# Fitting a helical minibinder to TfoX1

How does a small protein grip a surface where greasy and charged side chains lie close together? On the DNA transformation protein TfoX1 from Mixta, the site combines nonpolar helical residues with hydroxyl, acidic and basic groups. Covering hydrocarbon releases water, but covering a polar group costs energy unless it finds a partner.

The target sequence is: MDTQQRIAQSKAQLAALGNITVRSQFGGYSLAVEKVVFALIANGELYLRGCETLNSYIRISKQLLSPLVINKKGLPVILHYYHINEALWADRPLLIKLSKSSLALARQQKNARRNNVRVKDLPNMGVRMEMLLREIGINSVHALREAGAKDCWLRLRARNQHLGLNCLLALQGAISGHHQAALPAEVKEELRHWFYHTVNAGKGRHR

The starting 72-residue minibinder is: MSIEEKLAEALSELEAAIRQGDDDPEFADVAEYLLAKYRRQIETEVPPSARRRLLRRLRRVESLFRRRFPGR

A model of the two together, with the target as the first chain:
Amino acid sequence: MDTQQRIAQSKAQLAALGNITVRSQFGGYSLAVEKVVFALIANGELYLRGCETLNSYIRISKQLLSPLVINKKGLPVILHYYHINEALWADRPLLIKLSKSSLALARQQKNARRNNVRVKDLPNMGVRMEMLLREIGINSVHALREAGAKDCWLRLRARNQHLGLNCLLALQGAISGHHQAALPAEVKEELRHWFYHTVNAGKGRHR
Amino acid sequence: MSIEEKLAEALSELEAAIRQGDDDPEFADVAEYLLAKYRRQIETEVPPSARRRLLRRLRRVESLFRRRFPGR
Repeated sequence: MDTQQRIAQSKAQLAALGNITVRSQFGGYSLAVEKVVFALIANGELYLRGCETLNSYIRISKQLLSPLVINKKGLPVILHYYHINEALWADRPLLIKLSKSSLALARQQKNARRNNVRVKDLPNMGVRMEMLLREIGINSVHALREAGAKDCWLRLRARNQHLGLNCLLALQGAISGHHQAALPAEVKEELRHWFYHTVNAGKGRHR
Repeated sequence: MSIEEKLAEALSELEAAIRQGDDDPEFADVAEYLLAKYRRQIETEVPPSARRRLLRRLRRVESLFRRRFPGR
């Protein structure tokens, strides 16, 4: 089965997990629900993200579900994604349950990583910026992402009118995971336009 | 390896997984499915001469499952 056929099959047969999005990644394709990757497709084959329930099934069934091995700079790298064989494709209720287990663990791990990251550890951020954000009630990465760059910038600027466009871009980069210089051009231009419109709408330009 | 030997090993491994497993609802869903699947296989694929032994093993694992995951 070619890769595009396997992608279509996977989206159709695993639809119970939610809306599956597909992206080119790891020399193949990743499958995600709500941006949480739970599976990969490589060389026309589906691989599920490892989890304890899948490991238990491997032991119980004595099925050899081999991990995905990729070549990175001439060296083999073992990914903890396990091959879905024809027996599992023939048992769709089981495949769906195992896939749900992989997705559930991946969500748990993503949430744990998000909760352990401090604002100072984000791109463009440091201890000083973390402190300033805390003063306006932004005490976590989650709170920063919920508020958004424009709202945070307005609240920070209310306390320090010297904050300029670079601060706005830095906040957006922190939220999106980019160094501010690496923000997409359309994002930078939208924020630049918003910044100047917001600043010029204030009547205090000559004060 | 014969179907009755495969099922006996599968039931032993499932029993061990249920004993040591966490209160994970995703695992419970898989375990419940496998118990139902193995029952059907014992009843349809195993020769009559071996069914009673395998059903005794299955009933033990089902009893353990119900104690570990009440309400299922």

All complexes here are models, and the binding outcomes drawn from them are predictions, not measurements.

Initially, the binder's second helix supplies most of the interface. Its Val30 and Leu34 rest on a largely nonpolar patch, its Phe27 lies against target Ser56, and its Tyr33 and Lys37 engage target Asp91. The first helix reaches target Ile60. Each variant is built from and compared with the current lead, beginning with this design.

## Leu14 to Met, Val30 to Lys, Tyr33 to Phe

This variant is predicted to bind far worse, and has no reliable docked structure. In the lead, Leu14 touches target Ile60, Val30 contacts target Thr53, Lys97 and Leu98, and Tyr33 hydrogen-bonds to target Asp91. Lys30 would bring a positive charge near another lysine, while Phe33 lacks the bonding hydroxyl. Either could contribute to the loss.

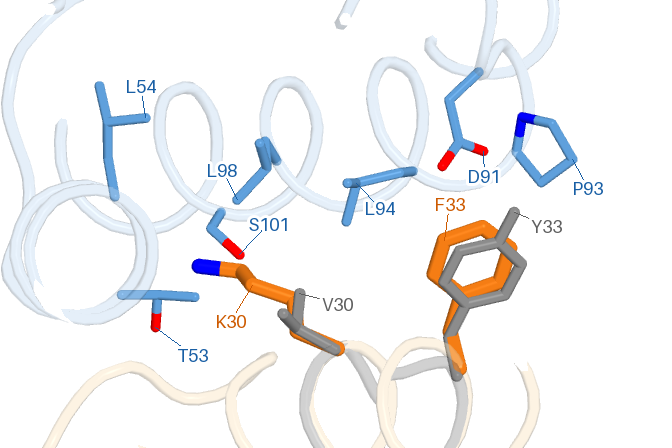
Tyr33 to Phe and Val30 to Lys on the lead's pose near target Thr53, Asp91, Leu94 and Leu98, with old side chains gray, new ones orange and target residues blue. In every panel, a dashed line is a polar contact in that particular model; the discussion ignores those that don't recur across predictions.

## Val61 to Ile

Computed binding is essentially unchanged. Neither side chain makes a lasting target contact from the binder's third helix, so the extra carbon has nothing to cover at the interface.

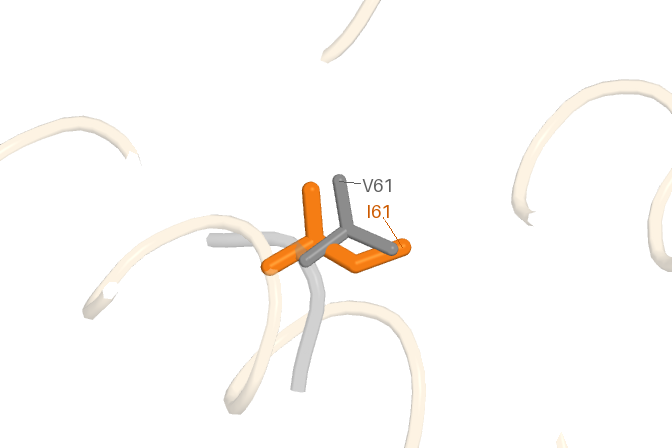
Val61 to Ile, with no target residue close enough to draw.

## Ala17 to Gly, Glu26 to Gln, Leu34 to Phe

The calculation strongly disfavors this combination and cannot place it with confidence. In the lead, Ala17 grazes target Ser56 and Ile60, Glu26 meets target Ser101 and Ala104, and Leu34 fits against target Tyr57, Ile60 and Leu94. Glycine may loosen the first helix, glutamine removes a charge, and a rigid phenyl ring may not fit the leucine's space.

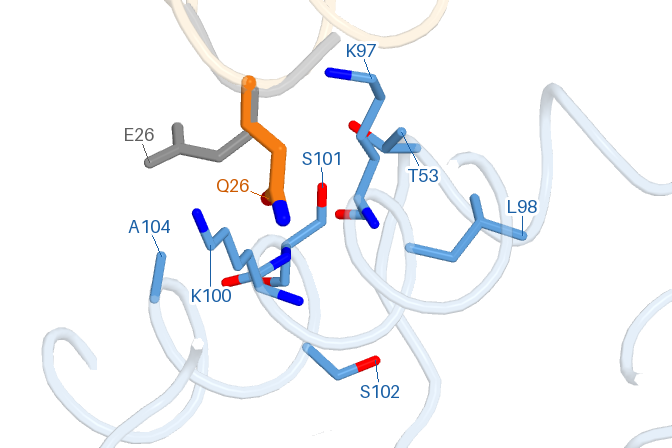
Glu26 to Gln on the lead's pose, near target Thr53, Ser101 and Ala104.

## Lys6 to Arg, Val46 to Ala

Computed binding goes down sharply, and the binder's placement becomes uncertain. Neither Lys6, in the first helix, nor Val46, in a loop, steadily touches the target in the lead. The contacts do not explain this result.

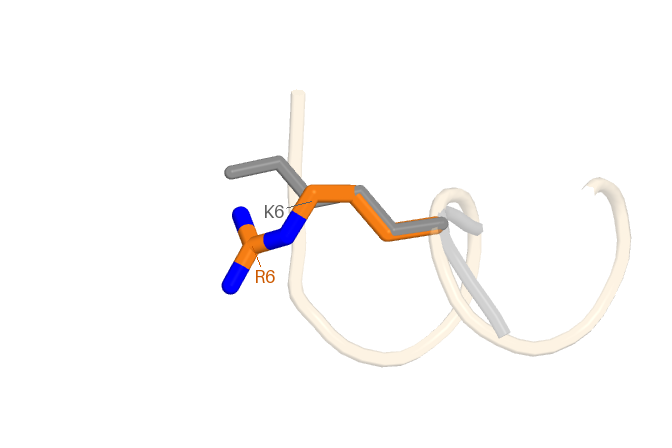
Lys6 to Arg on the lead's pose, with no target residue nearby.

## Glu26 to Met, Lys37 to Met

This pair is expected to reduce affinity greatly, with no dependable pose remaining. Glu26 lies against target Ser101 and Ala104 in the lead, and Lys37 forms a salt bridge with target Asp91. Methionine offers a flexible chain but no charge, so loss of the bridge is a plausible cause, though not an isolated one.

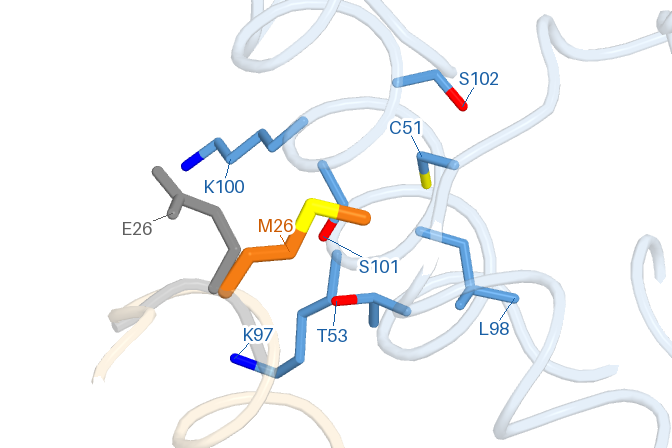
Glu26 to Met on the lead's pose, near target Thr53, Lys97 and Ser101.

## Ala10 to Val, Tyr33 to Leu, Leu34 to Val

The predicted effect is strongly negative, and no convincing complex emerges. Ala10 only brushes target Ile60 in the lead, whereas Tyr33 both bonds to target Asp91 and covers Pro93, Leu94 and Lys97. Leucine gives up the ring and the hydroxyl. Next door, valine has less reach than Leu34, and its branching near the backbone suits helices less well.

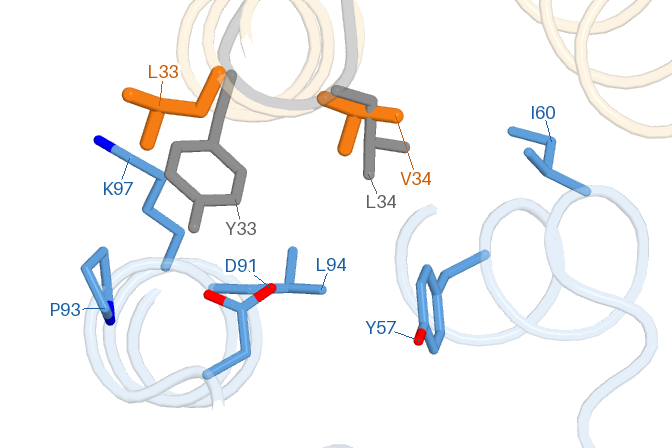
Tyr33 to Leu and Leu34 to Val on the lead's pose, near target Tyr57, Ile60, Asp91 and Leu94.

## Glu13 to Asn, Leu14 to Met, Val46 to Ala

This variant is predicted to bind better and becomes the current lead. Where Glu13 touched target Ile60, Asn13 meets target Lys62. Met14 keeps the Ile60 contact, and Ala46 stays off the interface.

The whole binder also shifts. Its Ala17 settles onto Ile60, its Glu26 leaves target Ser101 and Ala104 for Thr53, and its Val30 leaves target Lys97. Binder Asp24 ends up near target Glu52, a pairing of like charges. Better coverage of Ile60 may underlie the gain, but no single mutation can claim it. Met14 and Ala46 both appeared in disfavored variants, which shows how a combination can conceal tolerable changes.

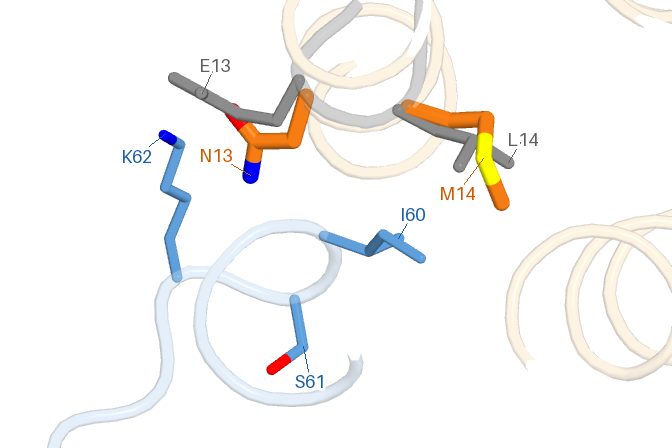
Glu13 to Asn and Leu14 to Met beside target Ile60, Ser61 and Lys62, with the old binder laid onto the new pose.

## Leu55 to Arg

The predicted effect is neutral, and Leu55 stays. Swapping hydrocarbon for a charge is chemically drastic, but neither residue holds a contact with the target from this third-helix position.

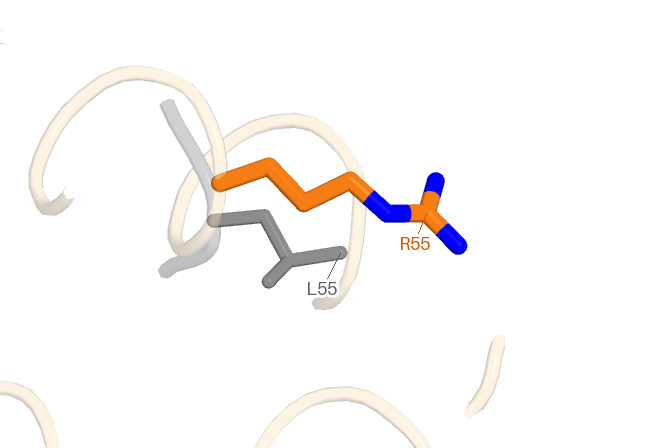
Leu55 to Arg, with no target residue within drawing range.

## Glu26 to Asp, Tyr33 to His

Computed binding goes down. His33 preserves the hydrogen bond to target Asp91 and the contact with Leu94, but its smaller ring loses Pro93. Asp26 keeps target Thr53 and also touches Glu52, another acid. Binder Asp22 moves away from Glu52, without rescuing the variant. Reduced ring coverage or the shorter acid could be responsible, and keeping the hydrogen bond is evidently not enough.

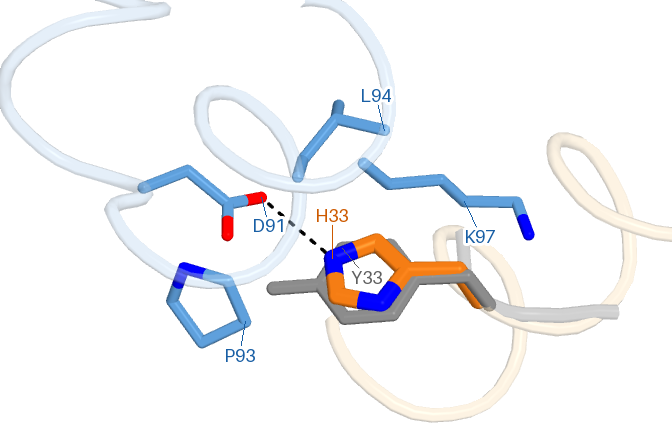
Tyr33 to His among target Asp91, Pro93, Leu94 and Lys97.

## Phe27 to Ala, Val30 to Phe

The pair is heavily disfavored by the calculation, which finds no trustworthy pose. In the current lead, both residues lie against target Ser56 and Ile60, and Val30 also meets Tyr57. Moving the ring one helical turn probably leaves a gap at position 27 and crowds position 30. Where bulk sits seems to matter as much as its amount.

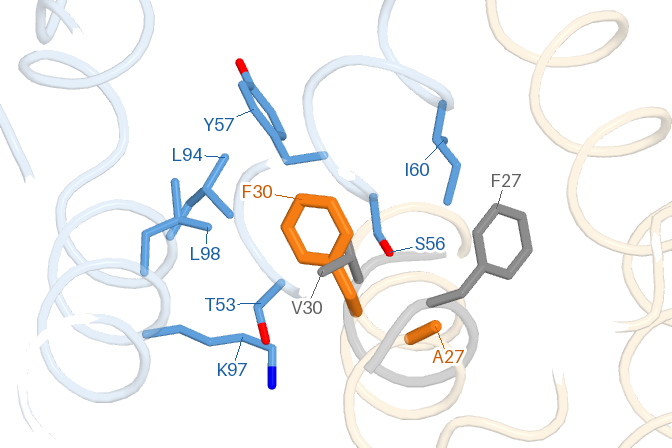
Val30 to Phe and Phe27 to Ala, near target Ser56, Tyr57 and Ile60.

## Pro47 to Ser

Predicted binding holds about level, so Pro47 remains. This loop position has no persistent target contact with either residue. Binder Asp22 again draws away from target Glu52, with no evident benefit.

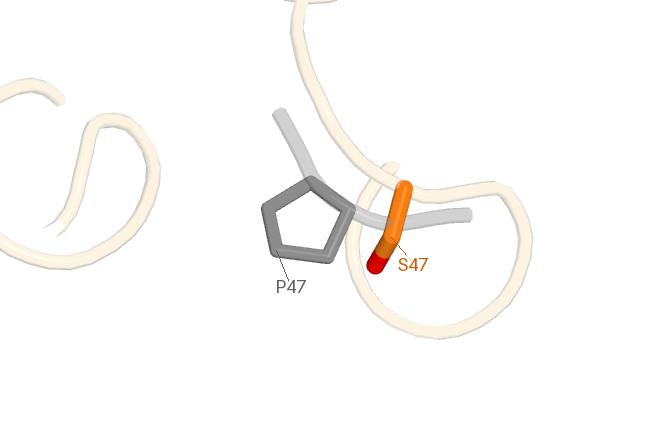
Pro47 to Ser, with no target residue close by.

## Phe27 to Pro, Ala31 to Ile, Lys37 to Leu

This variant is predicted to bind much worse, and its position on the target is unresolved. Proline removes the ring that covers target Ser56 and Ile60, and may distort the helix. Isoleucine adds bulk where Ala31 just reaches Ile60, while leucine cannot form Lys37's salt bridge to target Asp91. Any of these could matter.

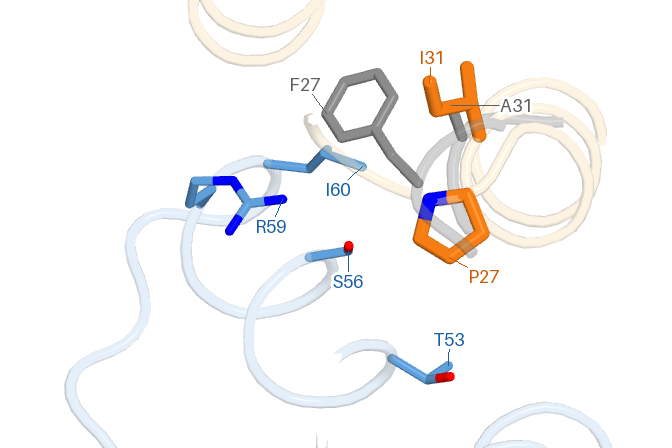
Phe27 to Pro and Ala31 to Ile on the lead's pose, near target Ser56, Arg59 and Ile60.

## Glu9 to Arg, Asp23 to Gly

These mutations are expected to enhance affinity, and both pass into the new lead. Neither position steadily contacts the target before or after, so direct contacts do not account for the gain. The binder becomes less negative, and glycine may let the loop relax. Binder Asp22 leaves target Glu52, but that also happened in variants that did not improve.

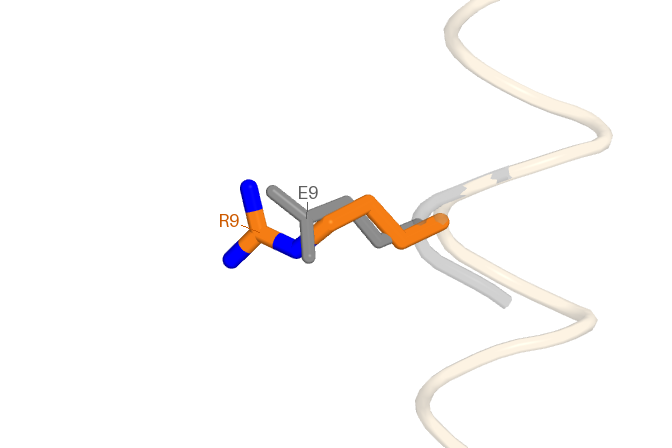
Glu9 to Arg, with no target residue near enough to show.

## Glu26 to Leu, Phe27 to His, Leu34 to Tyr

Computed binding falls steeply, leaving no well-defined complex. In the lead, Glu26 rests on target Glu52 and Thr53. Phe27 hydrogen-bonds to target Ser56 through the backbone and, like Leu34, covers Ile60. Histidine and tyrosine would bring polar groups to that greasy side chain, while Leu26 would put hydrocarbon against a polar edge. Each looks a poorer match.

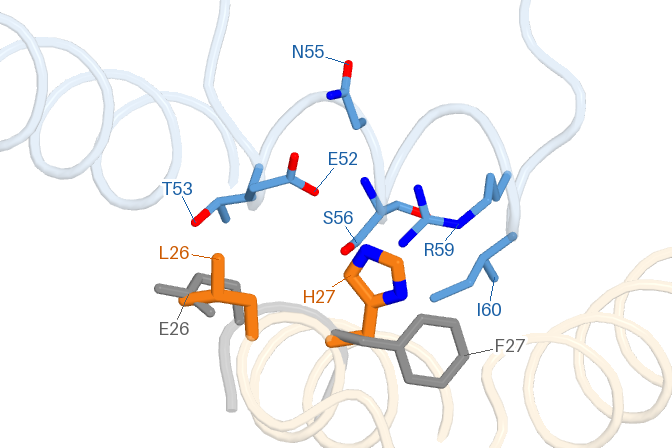
Phe27 to His and Glu26 to Leu on the lead's pose, near target Glu52, Thr53, Ser56 and Ile60.

## Met14 to Leu, Val30 to Gln

The predicted effect is large and negative, with no secure pose. Met14 touches target Ile60 in the lead, as leucine did in the starting design. Suspicion therefore falls more on Gln30, which would push a longer, polar chain into valine's seat among target Thr53, Ser56, Tyr57 and Ile60.

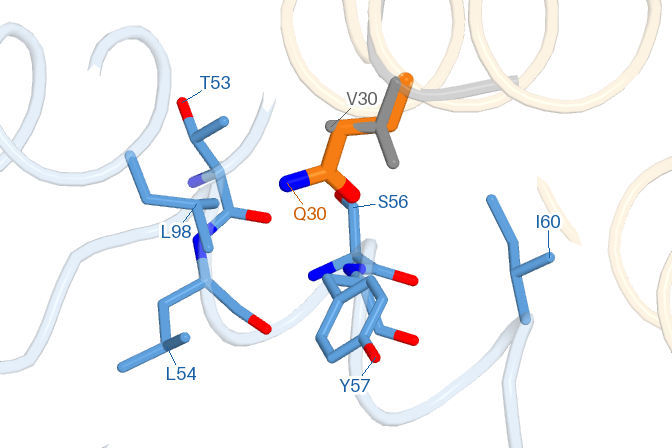
Val30 to Gln on the lead's pose, near target Thr53, Ser56, Tyr57 and Ile60.

## Asp24 to Ser

The calculation favors this mutation, which joins the current lead. Asp24, in a binder loop, holds a negative charge near target Glu52. Neutral Ser24 only lightly touches Glu52 and Ser56. Relief of repulsion is the likely explanation, although binder Asp22 now returns to the vicinity of Glu52.

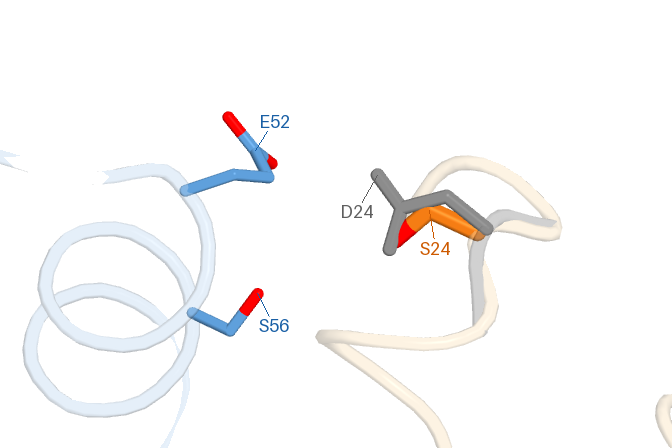
Asp24 to Ser beside target Glu52 and Ser56.

## Ala31 to Trp

This variant is predicted to bind far worse. Ala31 scarcely reaches target Ile60, whereas Trp31 presses on both Ser56 and Ile60, and the binder shifts. Binder Ala17 loses Ile60, Asn13 trades target Lys62 for Ile60, and Glu26 swings from target Glu52 back to Ser101 and Ala104. The large ring apparently acts as a wedge, gaining local contact at the expense of the overall fit.

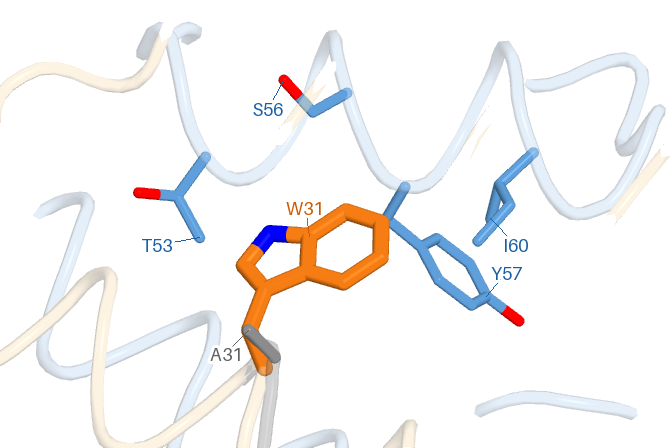
Ala31 to Trp near target Ser56, Tyr57 and Ile60, with the old binder laid onto the new pose.

## The resulting design

The best design overall is the Ser24 variant, which also carries Arg9, Asn13, Met14, Gly23 and Ala46. It is predicted to bind far better than the starting design, and its interface is modeled with confidence.

Its sequence is: MSIEEKLARALSNMEAAIRQGDGSPEFADVAEYLLAKYRRQIETEAPPSARRRLLRRLRRVESLFRRRFPGR

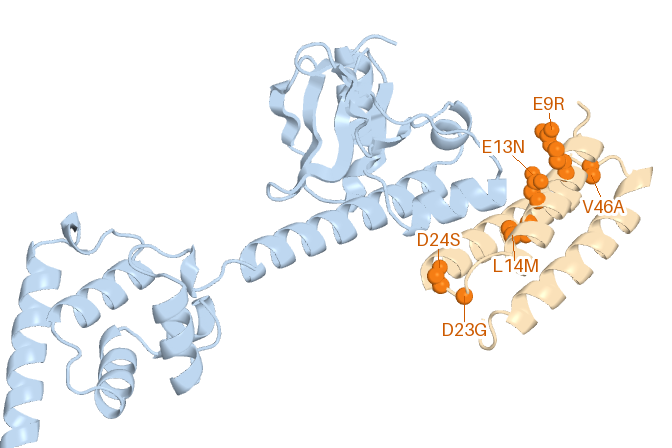
The final complex, with the target pale blue, the binder pale orange and side chains that differ from the start as orange spheres.

## What TfoX1 asks of a binder

The predictions favor a close-fitting nonpolar face around target Ile60 and Tyr57. On the binder, this means an aromatic Phe27, a compact Val30 and a medium-sized Leu34, supported by Met14 and Ala17 from the first helix. At target Asp91, they favor Lys37 for its positive charge and Tyr33 for a hydroxyl on a ring broad enough to cover Pro93 and Leu94. These preferences are inferred from contacts and combined mutations, since none of these positions was changed alone.

At the edges, the favored design keeps polar residues, with Asn13 by target Lys62 and Glu26 by target Thr53. Single mutations give the clearest guidance: a small neutral serine is preferred to aspartate at position 24, near target Glu52, and alanine to tryptophan at position 31. The predictions argue against like charge at the first of these and bulk at the second, and more tentatively against polar or oversized groups in the nonpolar center and the loss of either partner of Asp91.